Designing a minibinder against a putative pre-16S rRNA nuclease

The starting design is a 77-residue, three-helix minibinder that rests mainly through its first and third helices on a bacterial protein, a putative pre-16S rRNA nuclease. All structures and binding effects here are computed predictions, and none is a measurement.

Target sequence: MPLTKGRKYPKLGDMKGRILAVDYGERRVGLALSDPLGITAQGLETVEVNSLKEAISTIKRLLVEHDVKEVVVGHPRNMDGTEGEAAVRVSRFAHTLERETGLRVKLWDERLTSVAALRAMHEMDVKIKGRKGKLDSIAATMILQSYLNFIRRDRGG

Starting binder sequence: ETIEEKFLKMNKKGIKFFKKVQKVFKKKGREEAFKFLEEEFDFASKEIKKIGNPFLEDHLFSLFYLFYIVLKLMPPQ

Backbone model:
């Protein structure tokens, strides 16, 4: 809620831009981008970063490149609904990004997505083949697809 | 029961189910694990359709899509 206050929105003609999803981590940033119609999520290559500043800089470049109108960030609450260290770091990232870009940045509760199951499988030592960052890209894709599905149905379709 | 509570329950059941998928994968290989996964998806889809809540149907699909991706990428046993 506070993440969207006081920011300018794009003009009405620009409201059909894409939505970018972010699985924010201190070292890796998982990314996904909506199709132009806002129906499906496509995972992007995960980006390695060394700081919050670098993460913000990288995201800002992607926002311009893909004409992004909105950002959704996975919110990793604990299963009991409380916020741990990861949730605090994500909130800080989201607030910083919104402040520096003027775009709406939505925190999306990961417990209400299949990302929670992905996190649990990782804790159970389930391993997958692939390049480093593959799980981060999958997480971002699941976050975005959940968000797209929700806004489609909540807005009447 | 709220939609949030239903999602959390679905996640929990899904995680327990995936442990069974891992066991099938270990004992019988990837092809049999996929068959096991598909059979449960077919069953669960029919059950959730009876409820008629499109948010729950979307979430079920998301869970099983994730399980498919993970199973596909698991190293050989």
């Amino acid at each position: 809620m506070p993440l969207t206050k006081g920011r300018k929105y794009p003009k009405l003609g620009d409201m059909k831009g894409r939505i970018l999803a972010v699985d924010y981590g201190e070292r890796r940033v998982g990314l996904a981008l909506s199709d132009p119609l806002g129906i499906t999520a496509q995972g992007l290559e995960t980006v390695e970063v060394n700081s919050l500043k670098e993460a913000i800089s990288t995201i800002k470049r992607l926002l311009v490149e893909h004409d992004v109108k909105e950002v959704v960030v996975g919110h990793p609450r604990n299963m009991d609904g409380t916020e741990g260290e990861a949730a605090v770091r994500v909130s800080r990232f989201a607030h910083t990004l919104e402040r520096e870009t003027g775009l709406r940045v939505k925190l999306w509760d990961e417990r209400l997505t299949s990302v929670a199951a992905l996190r649990a499988m990782h804790e159970m030592d389930v391993k997958i083949k692939g390049r480093k960052g593959k799980l981060d890209s999958i997480a971002a894709t699941m976050i975005l697809q959940s968000y797209l599905n929700f806004i489609r149905r909540d807005r009447g379709g | 029961e709220t939609i949030e509570e239903k999602f959390l329950k679905m996640n929990k059941k899904g995680i327990k189910f995936f442990k069974k998928v891992q066991k099938v994968f270990k004992k019988k290989g990837r092809e049999e694990a996929f068959k096991f996964l598909e059979e449960e998806f077919d069953f669960a889809s029919k059950e959730i359709k009876k409820i008629g809540n499109p948010f729950l149907e979307d979430h079920l699909f998301s869970l099983f899509y994730l399980f498919y991706i993970v199973l596909k990428l698991m190293p050989p046993q």

The binder's first helix runs past the target's Arg111, Leu112, Ala117, Ala120 and Met124. Its third helix stretches from the target's Arg153, across Ser114, Met142 and Met121, to the loop around Ile128. Every swap is made in the binder, and each mutant is built on and compared with the template, the best design up to that point.

1. Q: Would valine in place of Ile15 be expected to raise or lower binding? A: Raise it, most likely, and this mutant becomes the template. Isoleucine lies against the target's Ala117 and Ala120, and valine keeps both while adding Met124. Alanines leave a shallow nonpolar surface, which the shorter branched side chain may fit more comfortably.

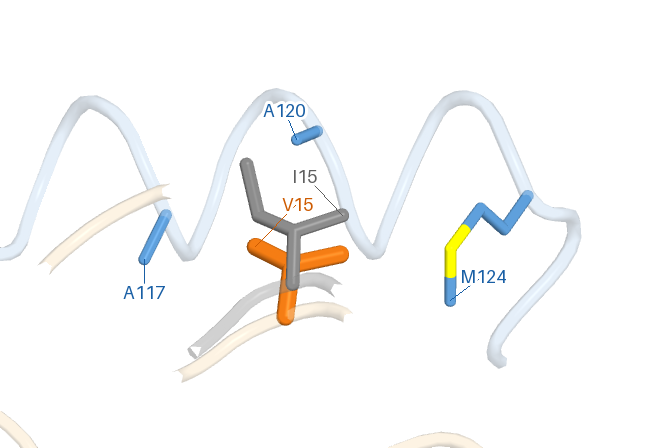
Valine in place of Ile15 beside the target's Ala117, Ala120 and Met124, with the old side chain gray, the new one orange and target residues blue. Throughout, dashed lines are the polar contacts of just the one model drawn; the discussion ignores those that don't recur across predictions.

2. Q: Is tryptophan in place of Leu66, with aspartate in place of Met74, good or bad news for predicted binding? A: Very bad news, so the template stays. Leu66 nestles among the target's Ser114, Ala117, Leu118, Met121 and Met142, while Met74 only grazes the target's Val126 to Ile128. The mutant cannot be placed reliably on the target. Crowding by tryptophan is plausible, but the aspartate may share the blame.

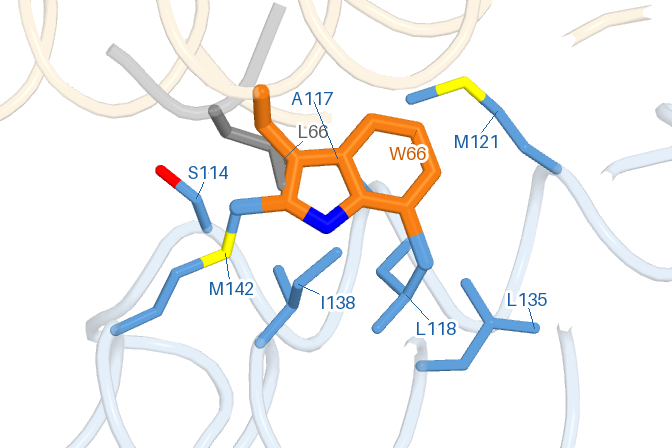
Tryptophan in place of Leu66, with the target's Ser114, Ala117, Leu118, Met121 and Met142.

3. Q: Suppose I order the mutant with methionine in place of Leu63. Should I expect better or worse binding? A: Worse; predicted binding drops, and the swap is set aside. Leucine sits against the target's Ser114, which methionine hardly reaches. Both are nonpolar, so leucine's compact, branched shape is probably what matters.

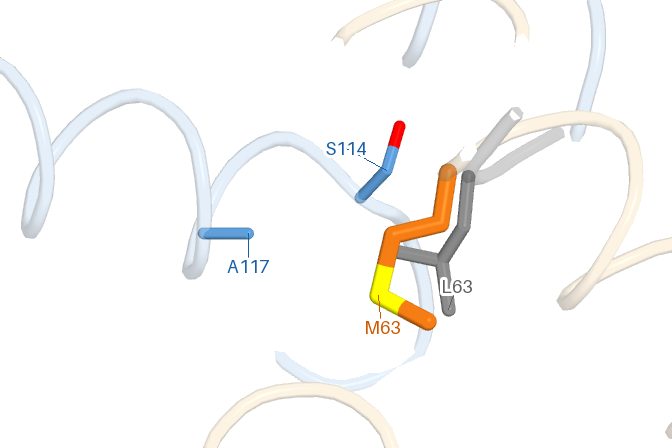
Methionine in place of Leu63, near the target's Ser114 and Ala117.

4. Q: With lysine in place of Glu4 and glutamate in place of Val15, is the binder predicted to bind more or less avidly? A: Less avidly, it seems, and neither swap is kept. Lys4 still touches the target's Leu112 but brings a positive charge near its Arg111. Glu15 retains the target's Ala120 and loses Ala117 and Met124. Either charge repulsion or an acid on a nonpolar patch could explain the drop.

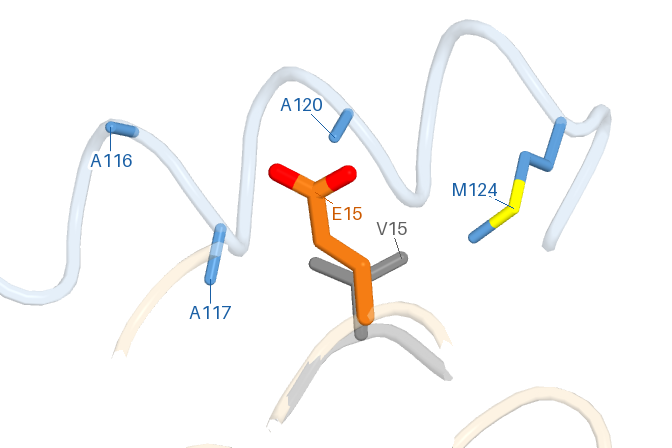
Glutamate in place of Val15, with the target's Ala116, Ala117, Ala120 and Met124.

5. Q: Should leucine in place of Phe61 raise or lower predicted binding? A: Lower it, most likely, so phenylalanine stays. The ring brushes the target's Leu3, Thr4 and Arg7, whereas leucine makes no lasting contact. Lost reach may contribute, though such light contacts are a thin explanation.

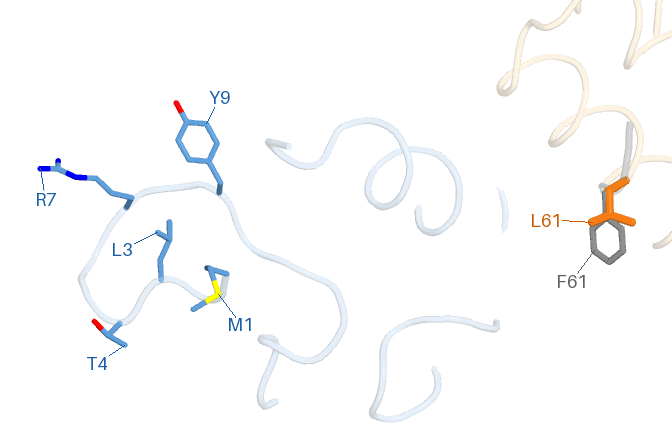
Leucine in place of Phe61, near the target's Leu3, Thr4 and Arg7.

6. Q: May I ask what sort of news tryptophan in place of Val70 is? A: Very bad news for predicted binding, and valine is retained. Valine rests on the target's Met121. Tryptophan also reaches the target's Leu118, His122, Val126, Ile128 and Leu135, and the binder's Leu8 picks up the target's Met79, but the binder's Phe18 loses the target's Val126. The large ring may wedge the surfaces out of register, so touching more residues need not mean fitting better.

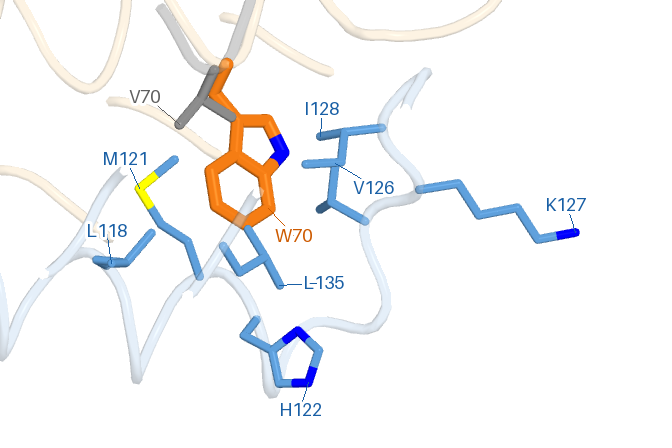
Tryptophan in place of Val70, among the target's Leu118, Met121, His122, Val126, Ile128 and Leu135.

7. Q: Would a mutant with alanine in place of Phe61, phenylalanine in place of Tyr68 and alanine in place of Leu73 bind better or worse? A: Neither; it is predicted to be about the same, and the template stands. Positions 61 and 68 lose touch with the target's N-terminal segment. Ala73 gives up the target's Lys134 but keeps Ile128 and the backbone hydrogen bond to Lys129, which needs no long side chain. The contacts don't explain why losing Phe61 is tolerated here and costly in mutant 5.

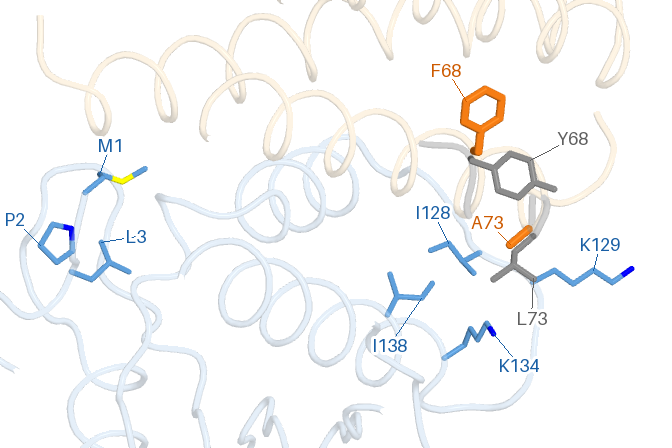
Alanine in place of Leu73 and phenylalanine in place of Tyr68, with the target's Pro2, Ile128, Lys129 and Lys134.

8. Q: After isoleucine in place of Glu4, methionine in place of Phe41 and phenylalanine in place of Leu73, is modelled binding more or less avid? A: Apparently neither, and none is carried forward. Ile4 adds the target's Arg111 to Leu112, Phe73 preserves leucine's contacts, and position 41 stays clear of the target. The binder's first helix gains some nonpolar contact, but its Asn11 loses hydrogen bonds to the target's backbone and its Leu66 loses the target's Met142. Gains and losses may cancel.

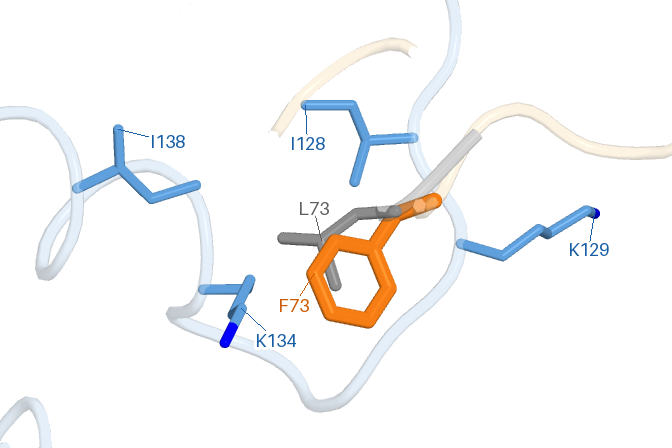
Phenylalanine in place of Leu73, beside the target's Ile128, Lys129 and Lys134.

9. Q: Is glutamine in place of Asp58 expected to raise or lower binding? A: Lower it sharply, so aspartate stays. Asp58 forms salt bridges with the target's Arg7 and Arg153 and touches its Asn149. Neutral glutamine offers only a hydrogen bond to Asn149, and the binder's Pro54 and Leu66 lose the target's Arg153 and Met142, respectively. A negative charge between these arginines appears to anchor the third helix.

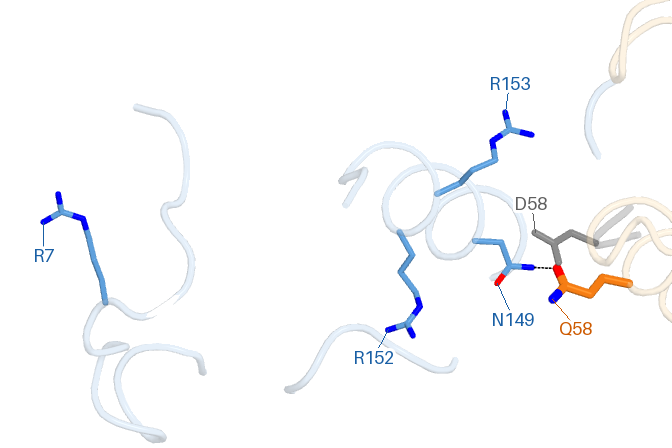
Glutamine in place of Asp58, with the target's Arg7, Asn149, Arg152 and Arg153.

10. Q: Is aspartate in place of Tyr68, with methionine in place of Ile69, good or bad news? A: Neither, as predicted binding is much the same, and the template remains. Position 68 shifts from the target's Pro2 to Leu3, and position 69 from its Ile138 to Thr141 and Met142. Smaller trades occur elsewhere, including loss of the hydrogen bond from the binder's Asn11 to the target's Arg111 backbone. This edge seems able to exchange one partner for another.

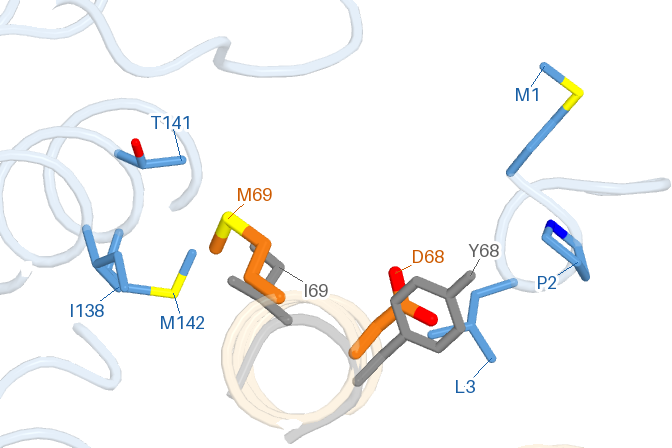
Methionine in place of Ile69 and aspartate in place of Tyr68, with the target's Pro2, Leu3, Ile138, Thr141 and Met142.

11. Q: If I order isoleucine in place of Gln22 with methionine in place of Phe41, should binding be better or worse? A: About the same, by prediction, so neither is adopted. Both residues at position 22 just skim the target's Met124 and Val126, and position 41 again has no stable partner. The binder's Phe18 loses the target's Val126 without evident cost. A greasier side chain probably gains little when it is hardly buried.

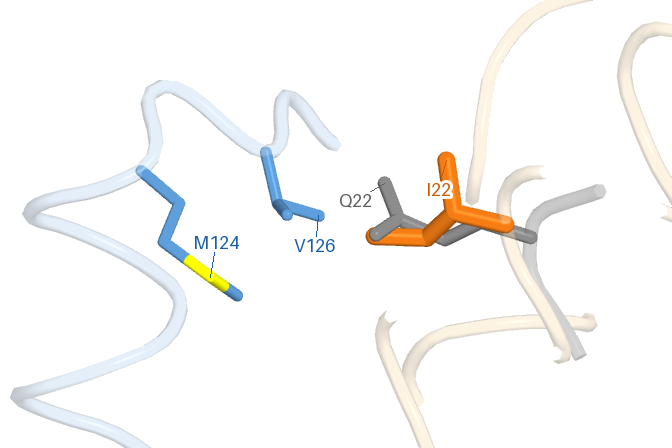
Isoleucine in place of Gln22, near the target's Met124 and Val126.

12. Q: With isoleucine in place of Phe7 and glutamate in place of Asp42, is the binder expected to bind more or less avidly? A: More avidly, it seems, and both swaps enter the template. Ile7 lies against the target's Leu112 as phenylalanine does, and the binder's Leu8 now joins it there. The smaller side chain may let the helix settle closer. Position 42 is away from the target, but an indirect contribution cannot be excluded.

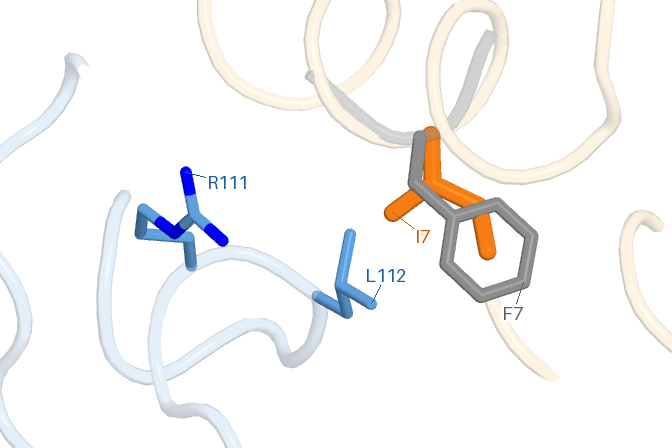
Isoleucine in place of Phe7, beside the target's Arg111 and Leu112.

13. Q: Would aspartate in place of Ser62, lysine in place of Ile69 and valine in place of Leu73 raise or lower predicted binding? A: Neither, most likely, and the template is unchanged. Position 62 trades a hydrogen bond with the target's Ser114 for one with Asn149, and touches Met142. Lys69 still meets the target's Ile138, presumably through its hydrocarbon stem. Val73 keeps the target's Ile128 and Lys134 but loses the backbone bond to Lys129. A gain at one site could be hiding a loss at another.

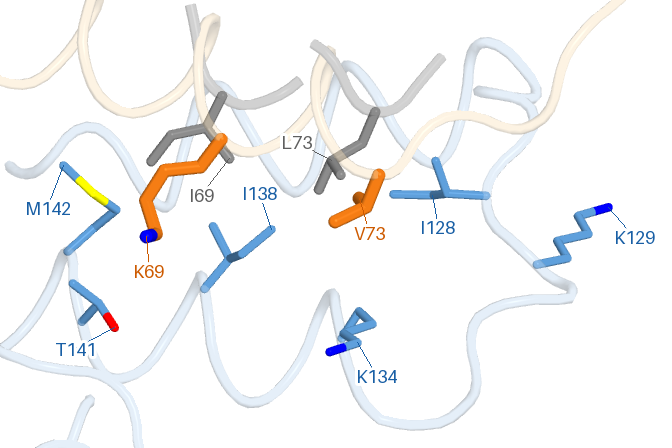
Valine in place of Leu73 and lysine in place of Ile69, with the target's Ile128, Lys129, Lys134 and Ile138.

14. Q: What is the news for glutamate in place of Lys6, lysine in place of Gln22 and alanine in place of Val70? A: Very bad, in terms of predicted binding, and all are discarded. Position 6 stays off the target and position 22 remains marginal. Ala70 scarcely reaches the target's Met121, and the binder's Leu73 loses both the target's Lys134 and its backbone bond to Lys129. An underfilled position 70 is the likeliest cause, though it is not tested alone.

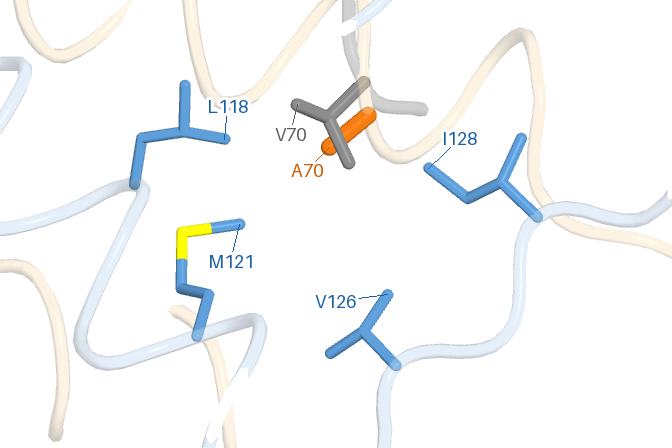
Alanine in place of Val70, with the target's Leu118, Met121, Val126 and Ile128.

15. Q: Would a mutant with serine in place of Phe18 and tyrosine in place of Asp58 bind better or worse? A: Far worse, by prediction, so the template stays. Ser18 keeps the target's Met121 but loses Val126. Tyr58 lies along the target's Gln145 and Asn149 and gives up the salt bridge to Arg153. This agrees with the apparent need for an acid in mutant 9, although losing the ring at position 18 may also hurt.

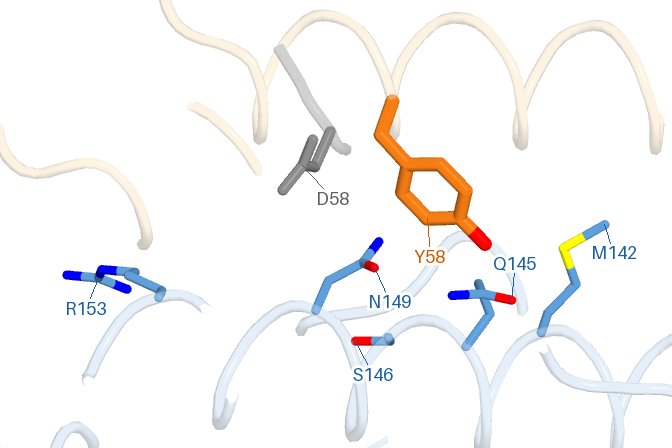
Tyrosine in place of Asp58, with the target's Gln145, Asn149 and Arg153.

16. Q: After glutamate in place of Ile7, is predicted binding more or less avid? A: Much less avid, and isoleucine is kept. Glutamate leaves the target's Leu112 for a salt bridge with the target's Arg7, while the binder's His59 gains a hydrogen bond to the Leu112 backbone. These polar gains apparently cannot repay the loss of nonpolar cover on the leucine.

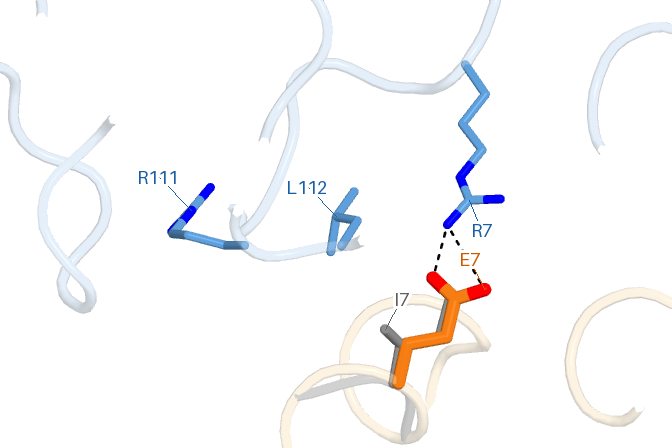
Glutamate in place of Ile7, with the target's Arg7, Arg111 and Leu112.

17. Q: Should valine in place of Ile48, glutamate in place of Phe55 and aspartate in place of Ser62 raise or lower predicted binding? A: Raise it, most likely, and all three join the template. Glu55 loses the target's Phe150 but stays against Arg153. Asp62 leaves the target's Ser114 to touch Gln145 and hydrogen-bond with Asn149. Position 48 has no lasting target contact. Extra negative charge may suit this arginine-rich region, but no swap is isolated, and Asp62 also appears in mutant 13, which shows no net gain.

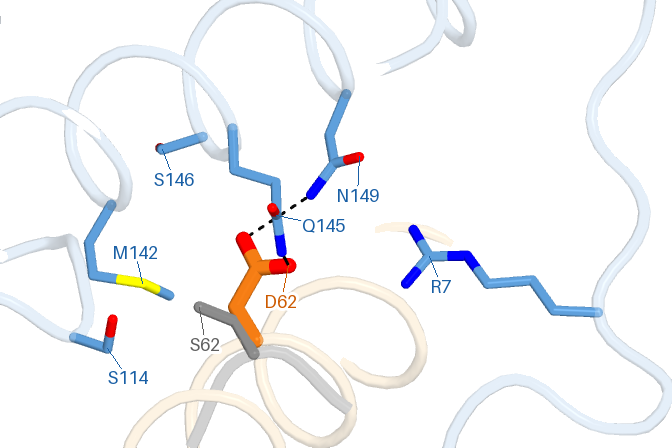
Aspartate in place of Ser62, with the target's Ser114, Gln145 and Asn149.

18. Q: Are tryptophan in place of Phe61, proline in place of Phe67 and isoleucine in place of Tyr68 good or bad news? A: Very bad news for predicted binding, and none is kept. In the template, Phe61 and Tyr68 lie along the target's N-terminal segment and Phe67 meets its Met121. The mutant yields no trustworthy bound arrangement. Proline lacks the backbone hydrogen a helix needs, making it the chief suspect, though the other swaps may contribute.

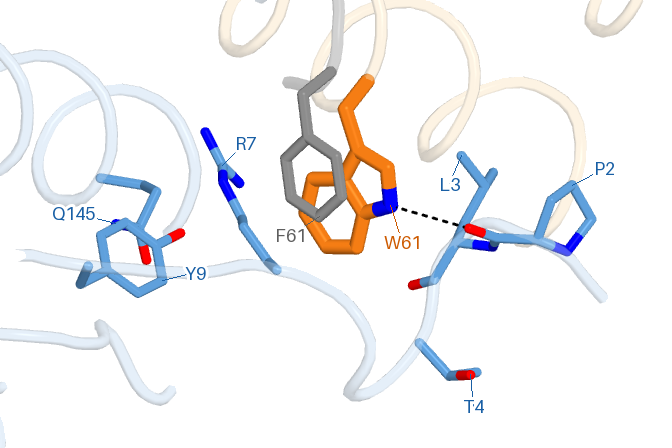
Tryptophan in place of Phe61, near the target's Leu3, Thr4 and Arg7.

19. Q: If I order valine in place of Ile7, should I expect better or worse binding? A: Neither; the prediction is about the same, and isoleucine stays. Valine also rests against the target's Leu112, suggesting that either branched nonpolar residue covers it adequately.

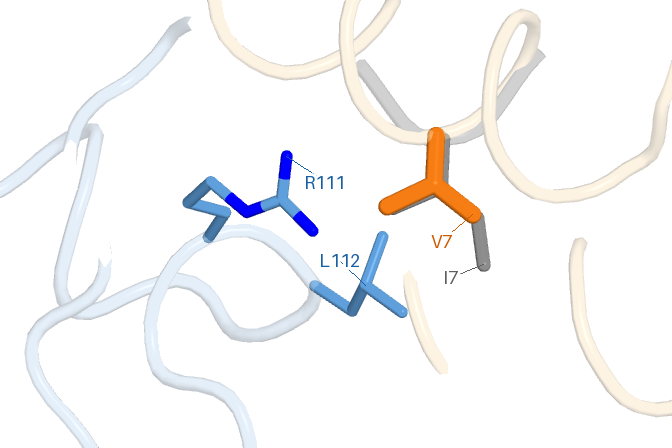
Valine in place of Ile7, beside the target's Arg111 and Leu112.

The best design is mutant 17, which carries Ile7, Val15, Glu42, Val48, Glu55 and Asp62. It is predicted to bind far better than the starting design, and its interface is modelled with confidence.

Final binder sequence: ETIEEKILKMNKKGVKFFKKVQKVFKKKGREEAFKFLEEEFEFASKEVKKIGNPELEDHLFDLFYLFYIVLKLMPPQ

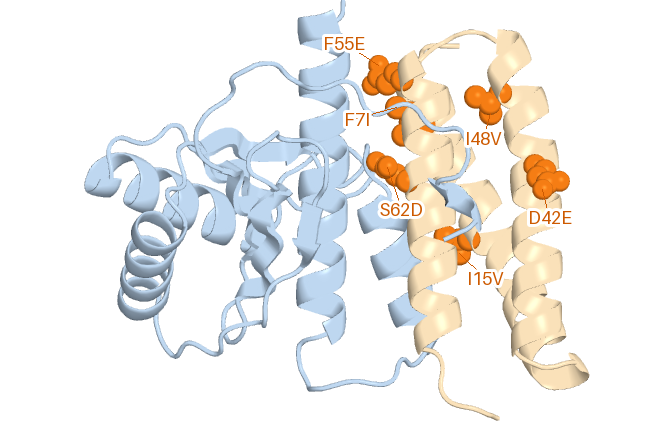
The final complex, with the target pale blue, the binder pale orange and side chains that differ from the start as orange spheres.

For this target, the predictions favor closely fitted nonpolar side chains along the binder's first and third helices. That means isoleucine or valine at position 7 against the target's Leu112, valine at 15 over its Ala117 and Ala120, leucine at 63, and valine at 70 against its Met121. The binder's Leu66, Phe18 and Phe67 also cover the nonpolar center and seem worth keeping, although they are changed only alongside other swaps. Phenylalanine is preferred to leucine at 61.

At the target's basic end, the predictions favor aspartate at binder position 58, between the target's Arg7 and Arg153. Acids at 55 and 62 look helpful as part of a combination. Binder positions 68, 69 and 73 appear more forgiving.

The predictions argue against removing the charge at 58, putting an acid at 7, or enlarging position 70 to tryptophan. With less certainty, they also disfavor an acid at 15, lysine at 4, alanine at 70, tryptophan at 66 and proline within the third helix.